Q: The target is an Hsp20/alpha crystallin family protein from Candidatus Ornithospirochaeta, possibly a single domain of it.

Target sequence: MRYVITRTATPRLADFDTFFTDFFGDTATRKIPPVDIYETDSSYVIEAEIAGYSENDVHVQIKDHVLTISSEETWKERRARERAEKNMVISEINLPEFSRSFKMPEDADSDRAEAESHNGILVVTIPRIRKAAPGKIEIKIGK

Starting minibinder: GPDEEERFEREMAEMMEAMREARRRTRSVSLADLADELEALALGSDFMGVTSLAFEFVDAFRARARRRAARRQ

This is the structural model for those sequences.
Amino acid sequence: MRYVITRTATPRLADFDTFFTDFFGDTATRKIPPVDIYETDSSYVIEAEIAGYSENDVHVQIKDHVLTISSEETWKERRARERAEKNMVISEINLPEFSRSFKMPEDADSDRAEAESHNGILVVTIPRIRKAAPGKIEIKIGK
Amino acid sequence: GPDEEERFEREMAEMMEAMREARRRTRSVSLADLADELEALALGSDFMGVTSLAFEFVDAFRARARRRAARRQ
């Protein structure tokens, strides 16, 4: 059995994590929201864990092949105001403002992208661009 | 294959160096402009492993730029 898994991901992630933390420090927003990205035969799917945010608190935008999932501009202030109204005894819930961006493949049909939310998971589905496949074409060798 | 793996490692190393250079330039170039430069470079890659790390940096630069702009008002 090849051990490609032990070689390819973990050391590089640790090197990047150290570099990122050295420059930006530990940030409350890194990898928030957590996402999974996968493809099907016909689409690209981005799932984002947004439990604790409402649909009105989250924006999804695609521009120039870049998908951005971000919190609404007033979220941080509204959240802070809401929490200031409480006499907190323990405060562990972390719902920061966020903005995460991902490059989409060139065959992602952004104009037909759809988003829906279920049980705290935002699901963005982007169809792949279908080109009509030509029938079988036998190309003659010319002179 | 081996050639594609080698290309990936080269692009990753180049992107990491671009991020280091951007870090050195934060005193002379705005964070928003540095983010735009890194984004443009990342858009030239087909490797998700390269672009995902680049966009973590881009997003962090933009977040810091917003915080700096908010403090100045």
């Amino acid at each position: 059995m090849r051990y490609v898994i032990t070689r390819t991901a973990t050391p590089r992630l640790a090197d990047f994590d150290t570099f990122f933390t050295d420059f930006f420090g530990d940030t409350a927003t890194r990898k928030i929201p957590p996402v999974d990205i996968y493809e099907t035969d016909s689409s690209y799917v981005i799932e984002a864990e947004i439990a604790g945010y409402s649909e009105n608190d989250v924006h999804v935008q695609i521009k120039d092949h870049v998908l951005t999932i971000s919190s609404e501009e007033t979220w941080k202030e509204r959240r802070a105001r809401e929490r200031a109204e409480k006499n907190m005894v323990i405060s562990e819930i972390n719902l920061p403002e966020f903005s995460r961006s991902f490059k989409m493949p060139e065959d992602a049909d952004s104009d037909r992208a759809e988003a829906e939310s279920h049980n705290g998971i935002l699901v963005v589905t982007i169809p792949r661009i279908r080109k009509a496949a030509p029938g079988k074409i036998e190309i003659k060798i010319g002179k | 294959g081996p050639d594609e793996e080698e290309r990936f490692e080269r692009e990753m190393a180049e992107m990491m160096e671009a991020m280091r250079e951007a870090r050195r330039r934060t005193r002379s170039v705005s964070l928003a402009d540095l983010a735009d430069e890194l984004e443009a470079l990342a858009l030239g890659s087909d490797f998700m492993g390269v672009t995902s790390l680049a966009f973590e940096f881009v997003d962090a630069f933009r977040a810091r730029a917003r915080r700096r702009a908010a403090r100045r008002q």

A: All structures and binding effects here are predicted by computation, not measured in a laboratory.

Q: The first design changes binder Leu41 to Glu and Phe61 to Leu. Leu41 has no steady target contact, while Phe61 rests on target Phe23 and Phe24. In which direction does this push predicted binding?

A: Downward, so the starting design remains the parent. Leu61 reaches only target Phe24, Glu41 makes no steady contact, and binder Phe57 loses target Phe16 and Phe20. Either change could be responsible.

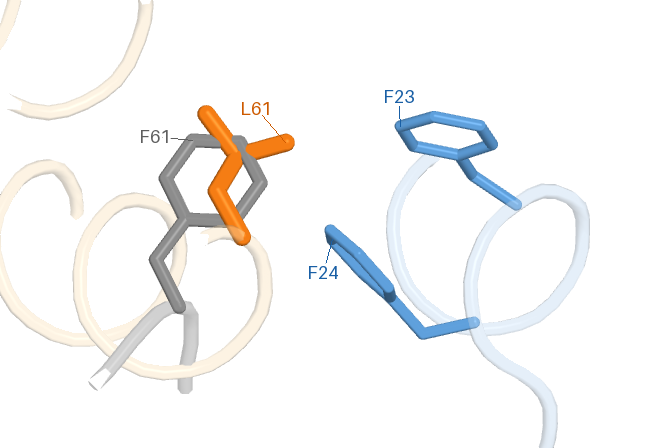
Phe61 to Leu beside target Phe23 and Phe24, with the old side chain gray, the new one orange and target residues blue. The close-ups each come from a single predicted structure, whose polar contacts are dashed; the text goes by what most predictions agree on, which may be fewer bonds.

Q: Binder Leu53 lies against target Phe16, and Arg64 against target Phe24. Is changing Leu53 to Gln and Arg64 to Lys likely to harm binding?

A: Yes, it is likely harmful. Gln53 still meets target Phe16, but Lys64 has no steady partner. Both changes may cover the aromatic rings less well.

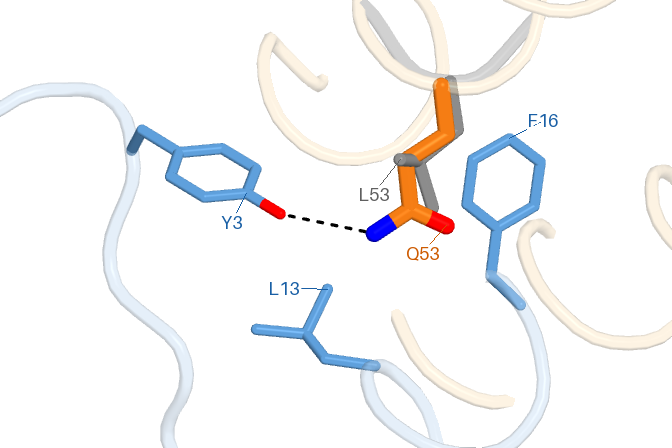
Leu53 to Gln, with target Tyr3, Leu13 and Phe16.

Q: Binder Phe57 sits among target Phe16, Phe19, Phe20, Phe23 and Phe24. Would Phe57 to Tyr be worth keeping?

A: No, predicted binding declines sharply. The pose shifts, and Tyr57 hydrogen-bonds to target Asp17 and touches Thr29 while retaining only Phe16 and Phe20 of the five rings. The added hydroxyl probably suits this oily cluster poorly.

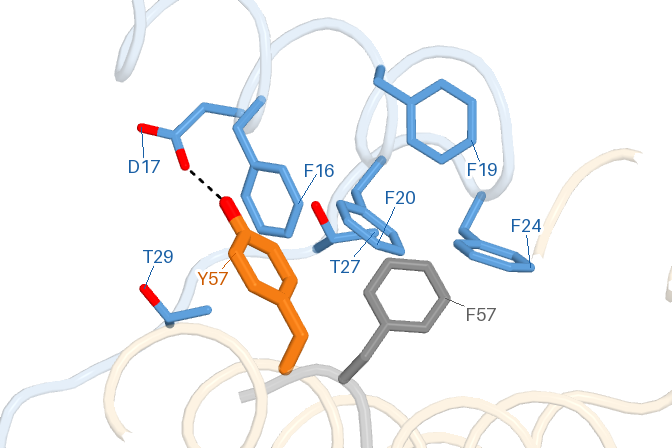
Phe57 to Tyr, with target Phe16, Asp17, Phe20 and Thr29 among the residues drawn.

Q: Binder Leu43 leans on target Lys103 and makes a backbone hydrogen bond to it. Which way does Leu43 to Pro move predicted binding?

A: Far downward, with no reliable pose. Proline lacks a backbone NH and strains helices, so it may disrupt this part of the binder's second helix.

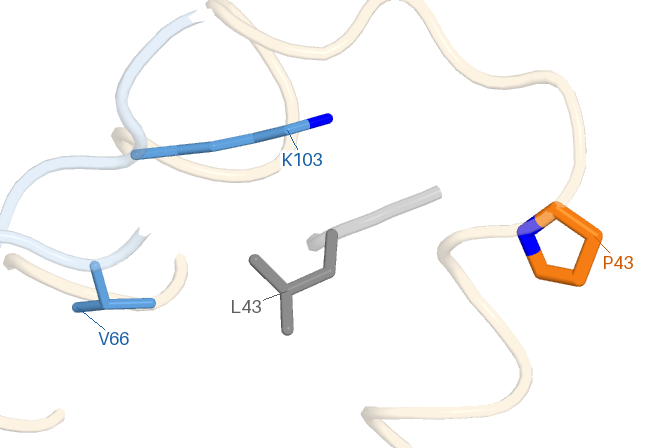
Leu43 to Pro, overlaid on the parent's pose, with target Val66 and Lys103.

Q: Binder Phe55 covers Val66 and Ser101 on the target's strands. Is Phe55 to Gln likely to hurt binding?

A: Yes, likely by a lot. The complex can no longer be placed with confidence. A flexible, polar amide is probably a poor substitute for a broad nonpolar ring over the valine.

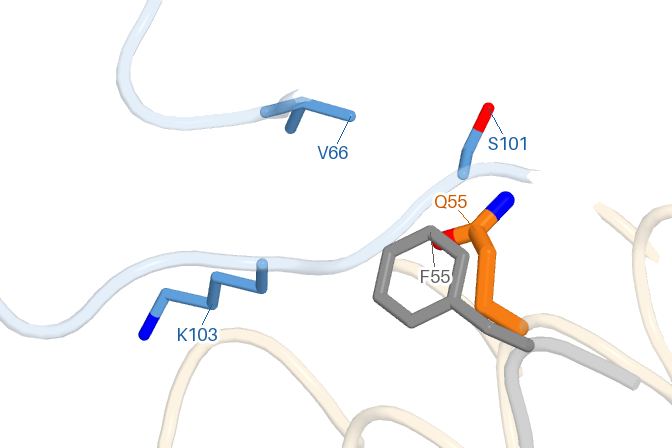
Phe55 to Gln, with target Val66, Ser101 and Lys103.

Q: Binder Phe61 touches target Phe23 and Phe24, and Arg64 also touches Phe24. Would Phe61 to Met together with Arg64 to Phe be worth adopting?

A: No, predicted binding falls steeply, and no dependable pose emerges. Nonpolar side chains evidently do not guarantee a fit against these rings, though neither change can be singled out.

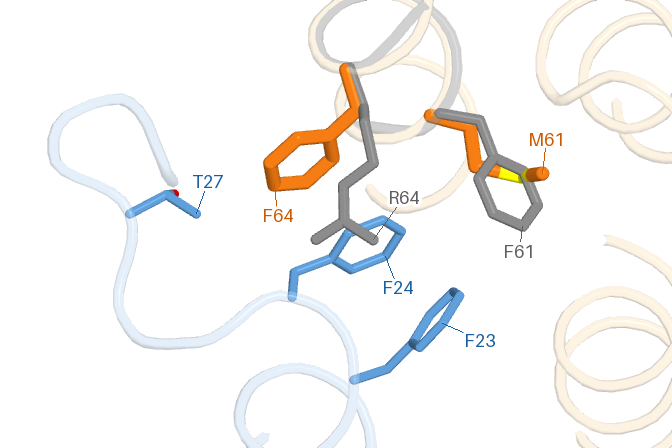
Phe61 to Met and Arg64 to Phe, overlaid on the parent's pose, with target Phe23, Phe24 and Thr27.

Q: Binder Asp46, in a loop, grazes target Lys103. Where does predicted binding go with Asp46 to Asn plus Phe55 to Glu, at the position over target Val66 and Ser101?

A: Far down, and the pose is uncertain. A charge in place of the ring over target Val66 is a plausible cause, but Asn46 may contribute.

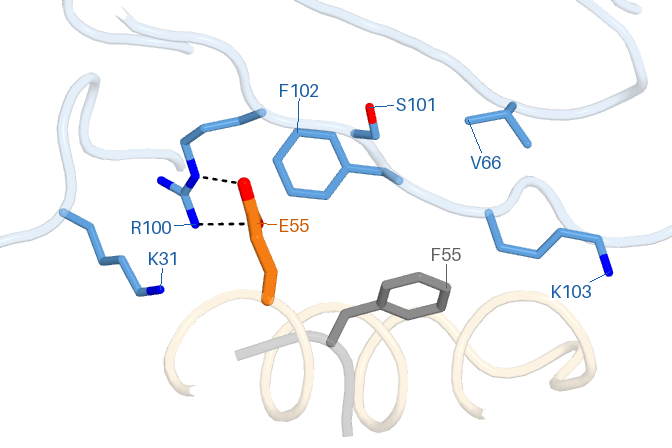
Phe55 to Glu, with target Val66, Ser101, Lys103 and their neighbors.

Q: Is binder Phe55 to Arg, at that same contact with target Val66 and Ser101, likely to be harmful?

A: Yes, it is predicted to be very harmful, leaving no trustworthy pose. Arginine is long, but like glutamine and glutamate it is polar, which suggests this site needs a hydrophobic face.

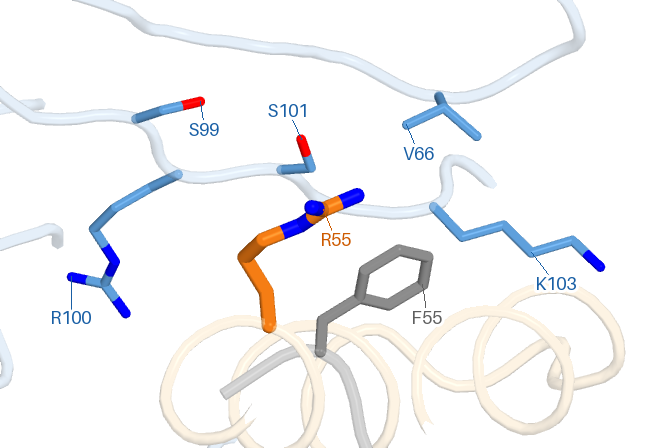
Phe55 to Arg, with target Val66, Ser99, Arg100, Ser101 and Lys103.

Q: Binder Leu43 meets target Lys103 through both packing and a backbone bond. Would Leu43 to Glu be worth keeping?

A: No, modelled binding drops a long way. The backbone bond survives, but the packing goes and no salt bridge replaces it. Together with the proline result, this suggests that leucine's nonpolar bulk matters here.

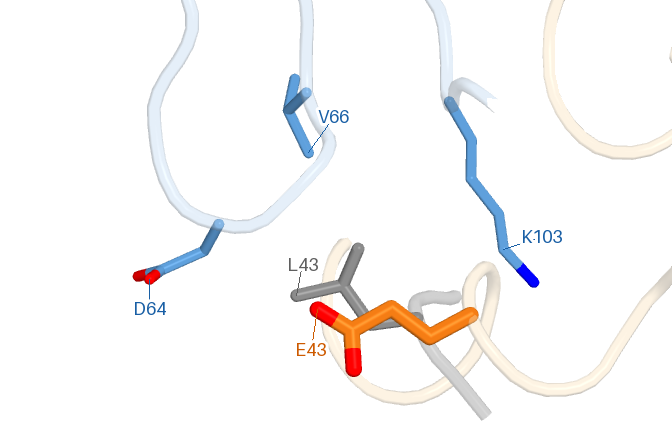
Leu43 to Glu, with target Asp64, Val66 and Lys103.

Q: In which direction does binder Phe61 to Leu alone, where the ring meets target Phe23 and Phe24, push predicted binding?

A: Upward, and this design becomes the parent. Leu61 keeps both contacts. Binder Arg64 gains a hydrogen bond to the backbone of target Phe23, and binder Leu53 reaches target Leu13, although binder Phe57 loses target Phe20. The smaller side chain may let the helices settle together. This also points to Glu41 as the liability in the first design, perhaps through an effect on the binder's own fold.

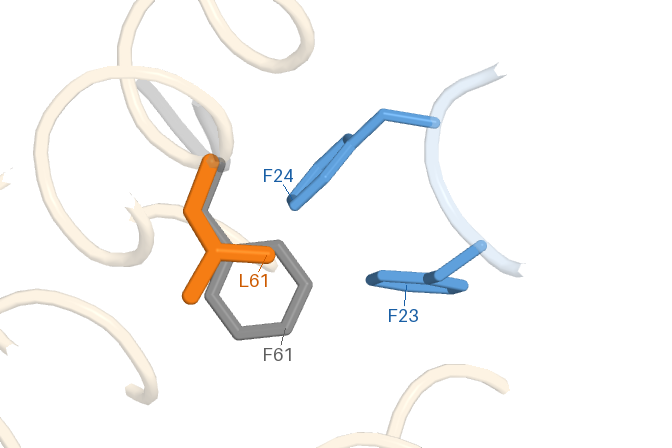
Phe61 to Leu, with target Phe23 and Phe24.

Q: In this parent, binder Arg23 lies along target Phe19 and Phe23, and Asp46 forms a salt bridge with target Lys103. Is Arg23 to Ala with Asp46 to Asn likely to harm binding?

A: Yes, likely severely, and no convincing pose remains. Alanine is probably too short to cover the rings, and asparagine cannot form the salt bridge. Either loss might matter.

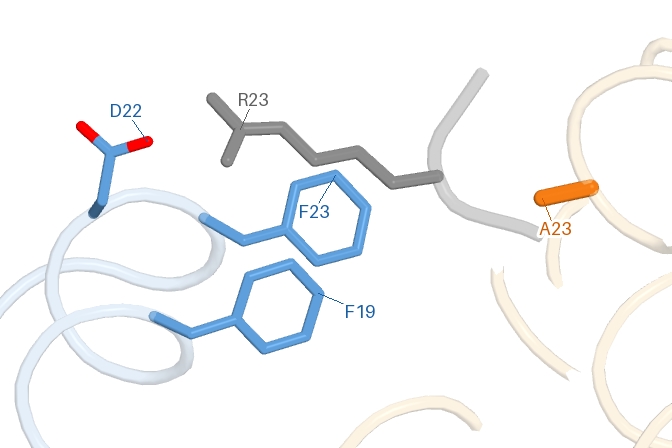
Arg23 to Ala, overlaid on the parent's pose, with target Phe19, Asp22 and Phe23.

Q: Binder Phe47 touches target Val4 and Thr6. Binder Glu56 touches target Phe16 and forms salt bridges with Arg30 and Lys31. Would Phe47 to Tyr and Glu56 to Arg be worth keeping?

A: No, predicted binding is much weaker. Tyr47 has no steady contact. Arg56 pairs with target Asp17 but sits close to the positive Lys31 and Arg100. Repulsion is a likely cost, though Tyr47 may share the blame.

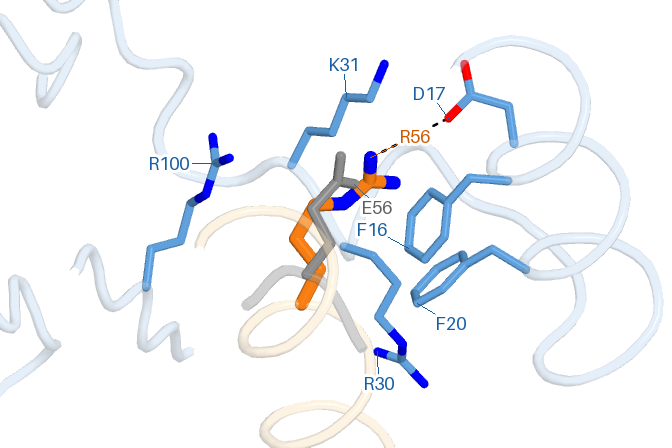
Glu56 to Arg, with target Phe16, Asp17, Arg30, Lys31 and Arg100 among the residues drawn.

Q: Binder Leu31 has no steady target contact. Which way does predicted binding move with Leu31 to Asp and Glu56 to Met, at the position paired with target Arg30 and Lys31?

A: Strongly downward. Met56 rests against target Phe16, Arg30 and Lys31 but cannot form salt bridges. Asp31 makes no steady contact and might unsettle the binder's second helix, so the cause remains ambiguous.

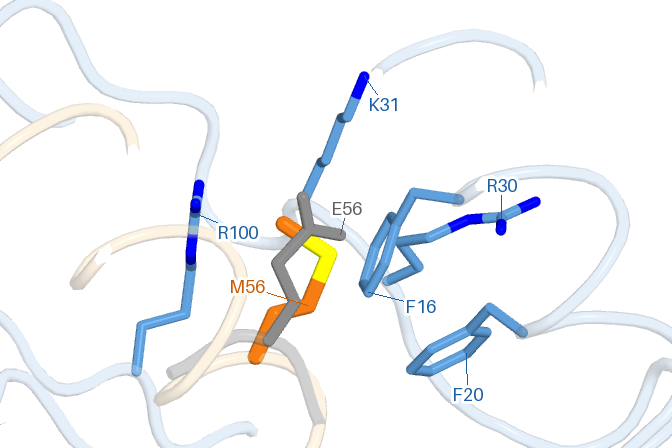
Glu56 to Met, with target Phe16, Phe20, Arg30, Lys31 and Arg100.

Q: Is binder Arg23 to Ala by itself, at the contact with target Phe19 and Phe23, likely to be harmful?

A: Yes, the predicted loss is large, again without a reliable pose. This change therefore does damage without Asn46. Arginine's long chain and flat tip probably give the rings a cover that alanine cannot.

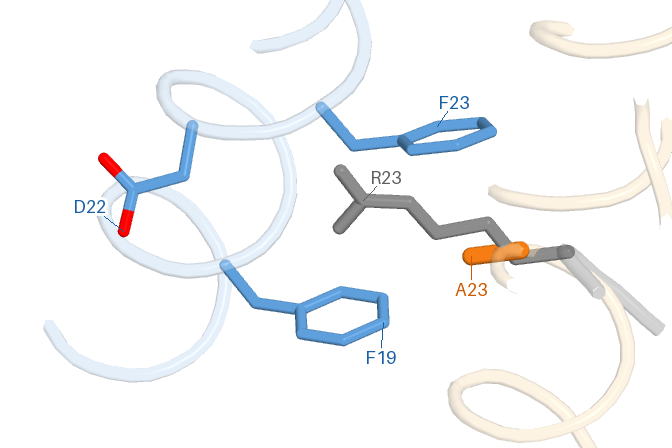
Arg23 to Ala, with target Phe19, Asp22 and Phe23.

Q: Binder Arg20 touches target Phe19, and Phe57 now touches target Phe19, Phe23 and Phe24. Would Arg20 to Trp with Phe57 to Ile be worth adopting?

A: Yes, predicted binding improves, and both changes pass into the new parent. Trp20 lies on target Phe19, while Ile57 meets Phe16, Phe19, Phe20 and Phe24. Compact, nonpolar isoleucine may nest better among the rings, and tryptophan offers a broad aromatic face, but their contributions cannot be separated.

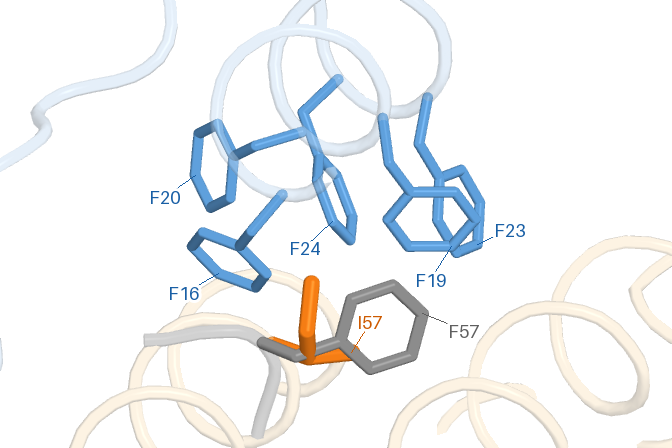
Phe57 to Ile, with target Phe16, Phe19, Phe20, Phe23 and Phe24.

Q: Binder Glu39 just brushes target Val66, and Phe55 still covers target Val66 and Ser101. Where do Glu39 to Gln and Phe55 to Glu take predicted binding?

A: Far downward, with no well-defined pose. Gln39 is not tested alone, but the result matches every other polar replacement of Phe55.

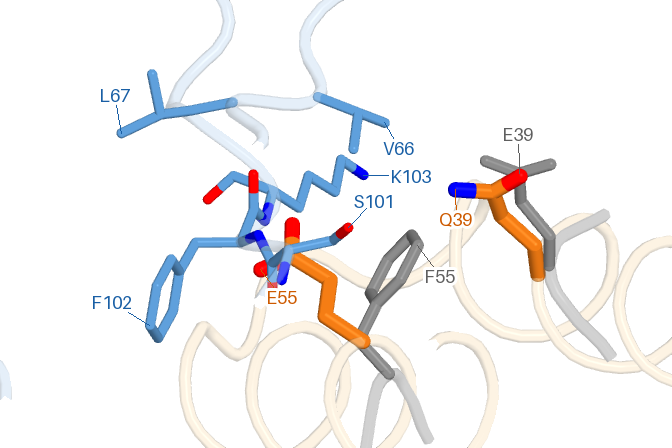
Glu39 to Gln and Phe55 to Glu, overlaid on the parent's pose, with target Val66, Ser101, Lys103 and their neighbors.

Q: Binder Met12 has no steady target contact in this parent, and Glu56 still touches target Phe16 and pairs with Arg30 and Lys31. Is Met12 to Phe with Glu56 to Gln likely to hurt binding?

A: Yes, likely a great deal. The pose shifts, Phe12 lands on target Phe24, and Gln56 meets target Phe23 and the backbone of Arg30. Binder Met19, Trp20 and Arg23 all leave target Phe19, so the new contacts seem to come at the expense of established ones.

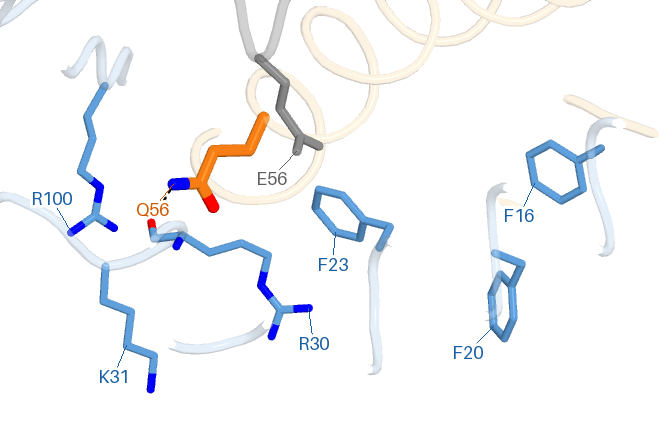
Glu56 to Gln, with target Phe16, Phe23, Arg30 and Lys31 among the residues drawn.

Q: Would binder Glu56 to Gln alone, at those salt bridges with target Arg30 and Lys31, be worth keeping?

A: No, predicted binding declines, though less than with the pair. Gln56 keeps target Phe16 and hydrogen-bonds to Arg30, but both salt bridges vanish. Since the shape is nearly unchanged, the negative charge appears to be what counts.

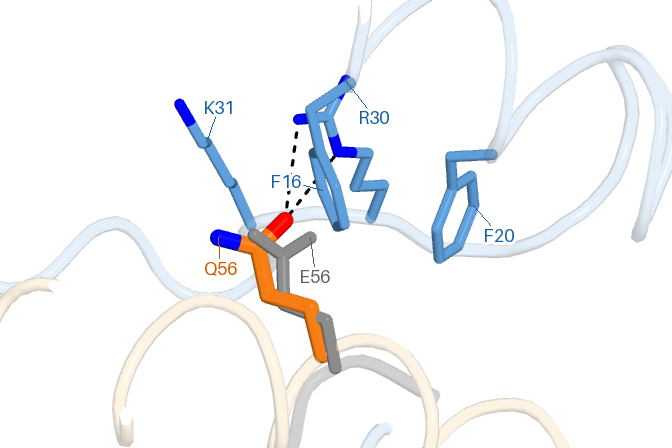
Glu56 to Gln, with target Phe16, Phe20, Arg30 and Lys31.

Q: In which direction does binder Met12 to Phe alone, a position with no steady target contact, push predicted binding?

A: Steeply downward, and the pose becomes unreliable. The parent's contacts do not explain this, though a rigid ring might disturb how the binder's first helix sits.

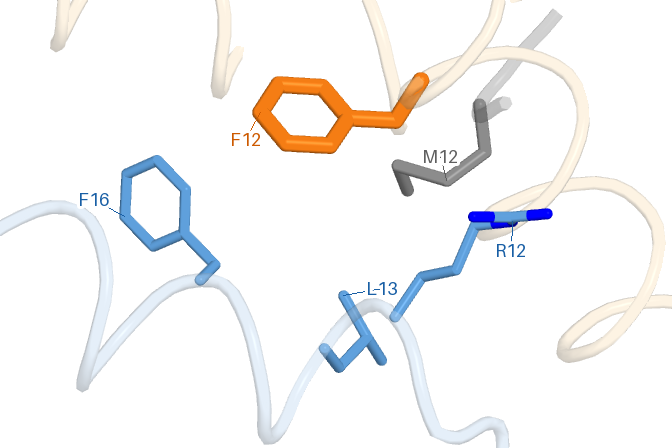
Met12 to Phe, overlaid on the parent's pose, with target Arg12, Leu13 and Phe16.

Q: Which design is best overall?

A: The one carrying Arg20 to Trp, Phe57 to Ile and Phe61 to Leu. It is predicted to bind far better than the start, with a confidently modelled interface.

Its sequence: GPDEEERFEREMAEMMEAMWEARRRTRSVSLADLADELEALALGSDFMGVTSLAFEIVDALRARARRRAARRQ

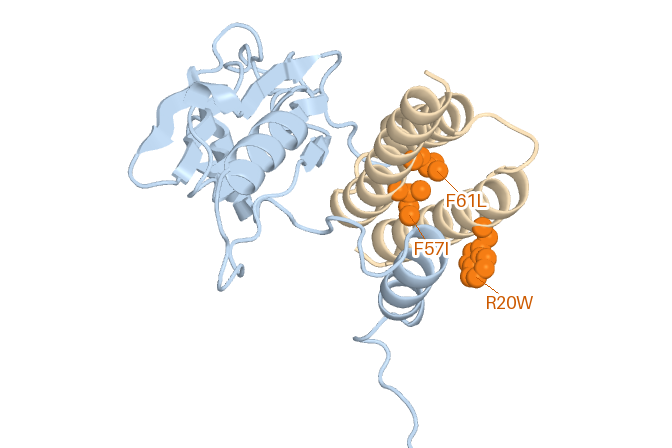
The whole final complex, with the target pale blue, the binder pale orange and the side chains that differ from the start as orange spheres.

Q: What does this target want from a binder?

A: The predictions favor close nonpolar packing around the target's helical Phe16, Phe19, Phe20, Phe23 and Phe24. The binder supplies this with aliphatic Ile57 and Leu61, supported by Met16, Met19, Trp20, Leu53, Ala60 and the long side chains of Arg23 and Arg64.

Along the target's strands, they favor a hydrophobic ring at binder position 55 over Val66 and Ser101, and leucine at 43 against Lys103. Binder Asp59 also hydrogen-bonds to target Ser101, though it is never varied. Position 56 does best with a negative charge facing target Arg30 and Lys31.

The changes the predictions disfavor are polar residues at binder position 55, tyrosine at 57, proline or glutamate at 43, alanine at 23 and loss of the charge at 56. Even positions without steady target contact need care, as Phe12 and, by inference, Glu41 show.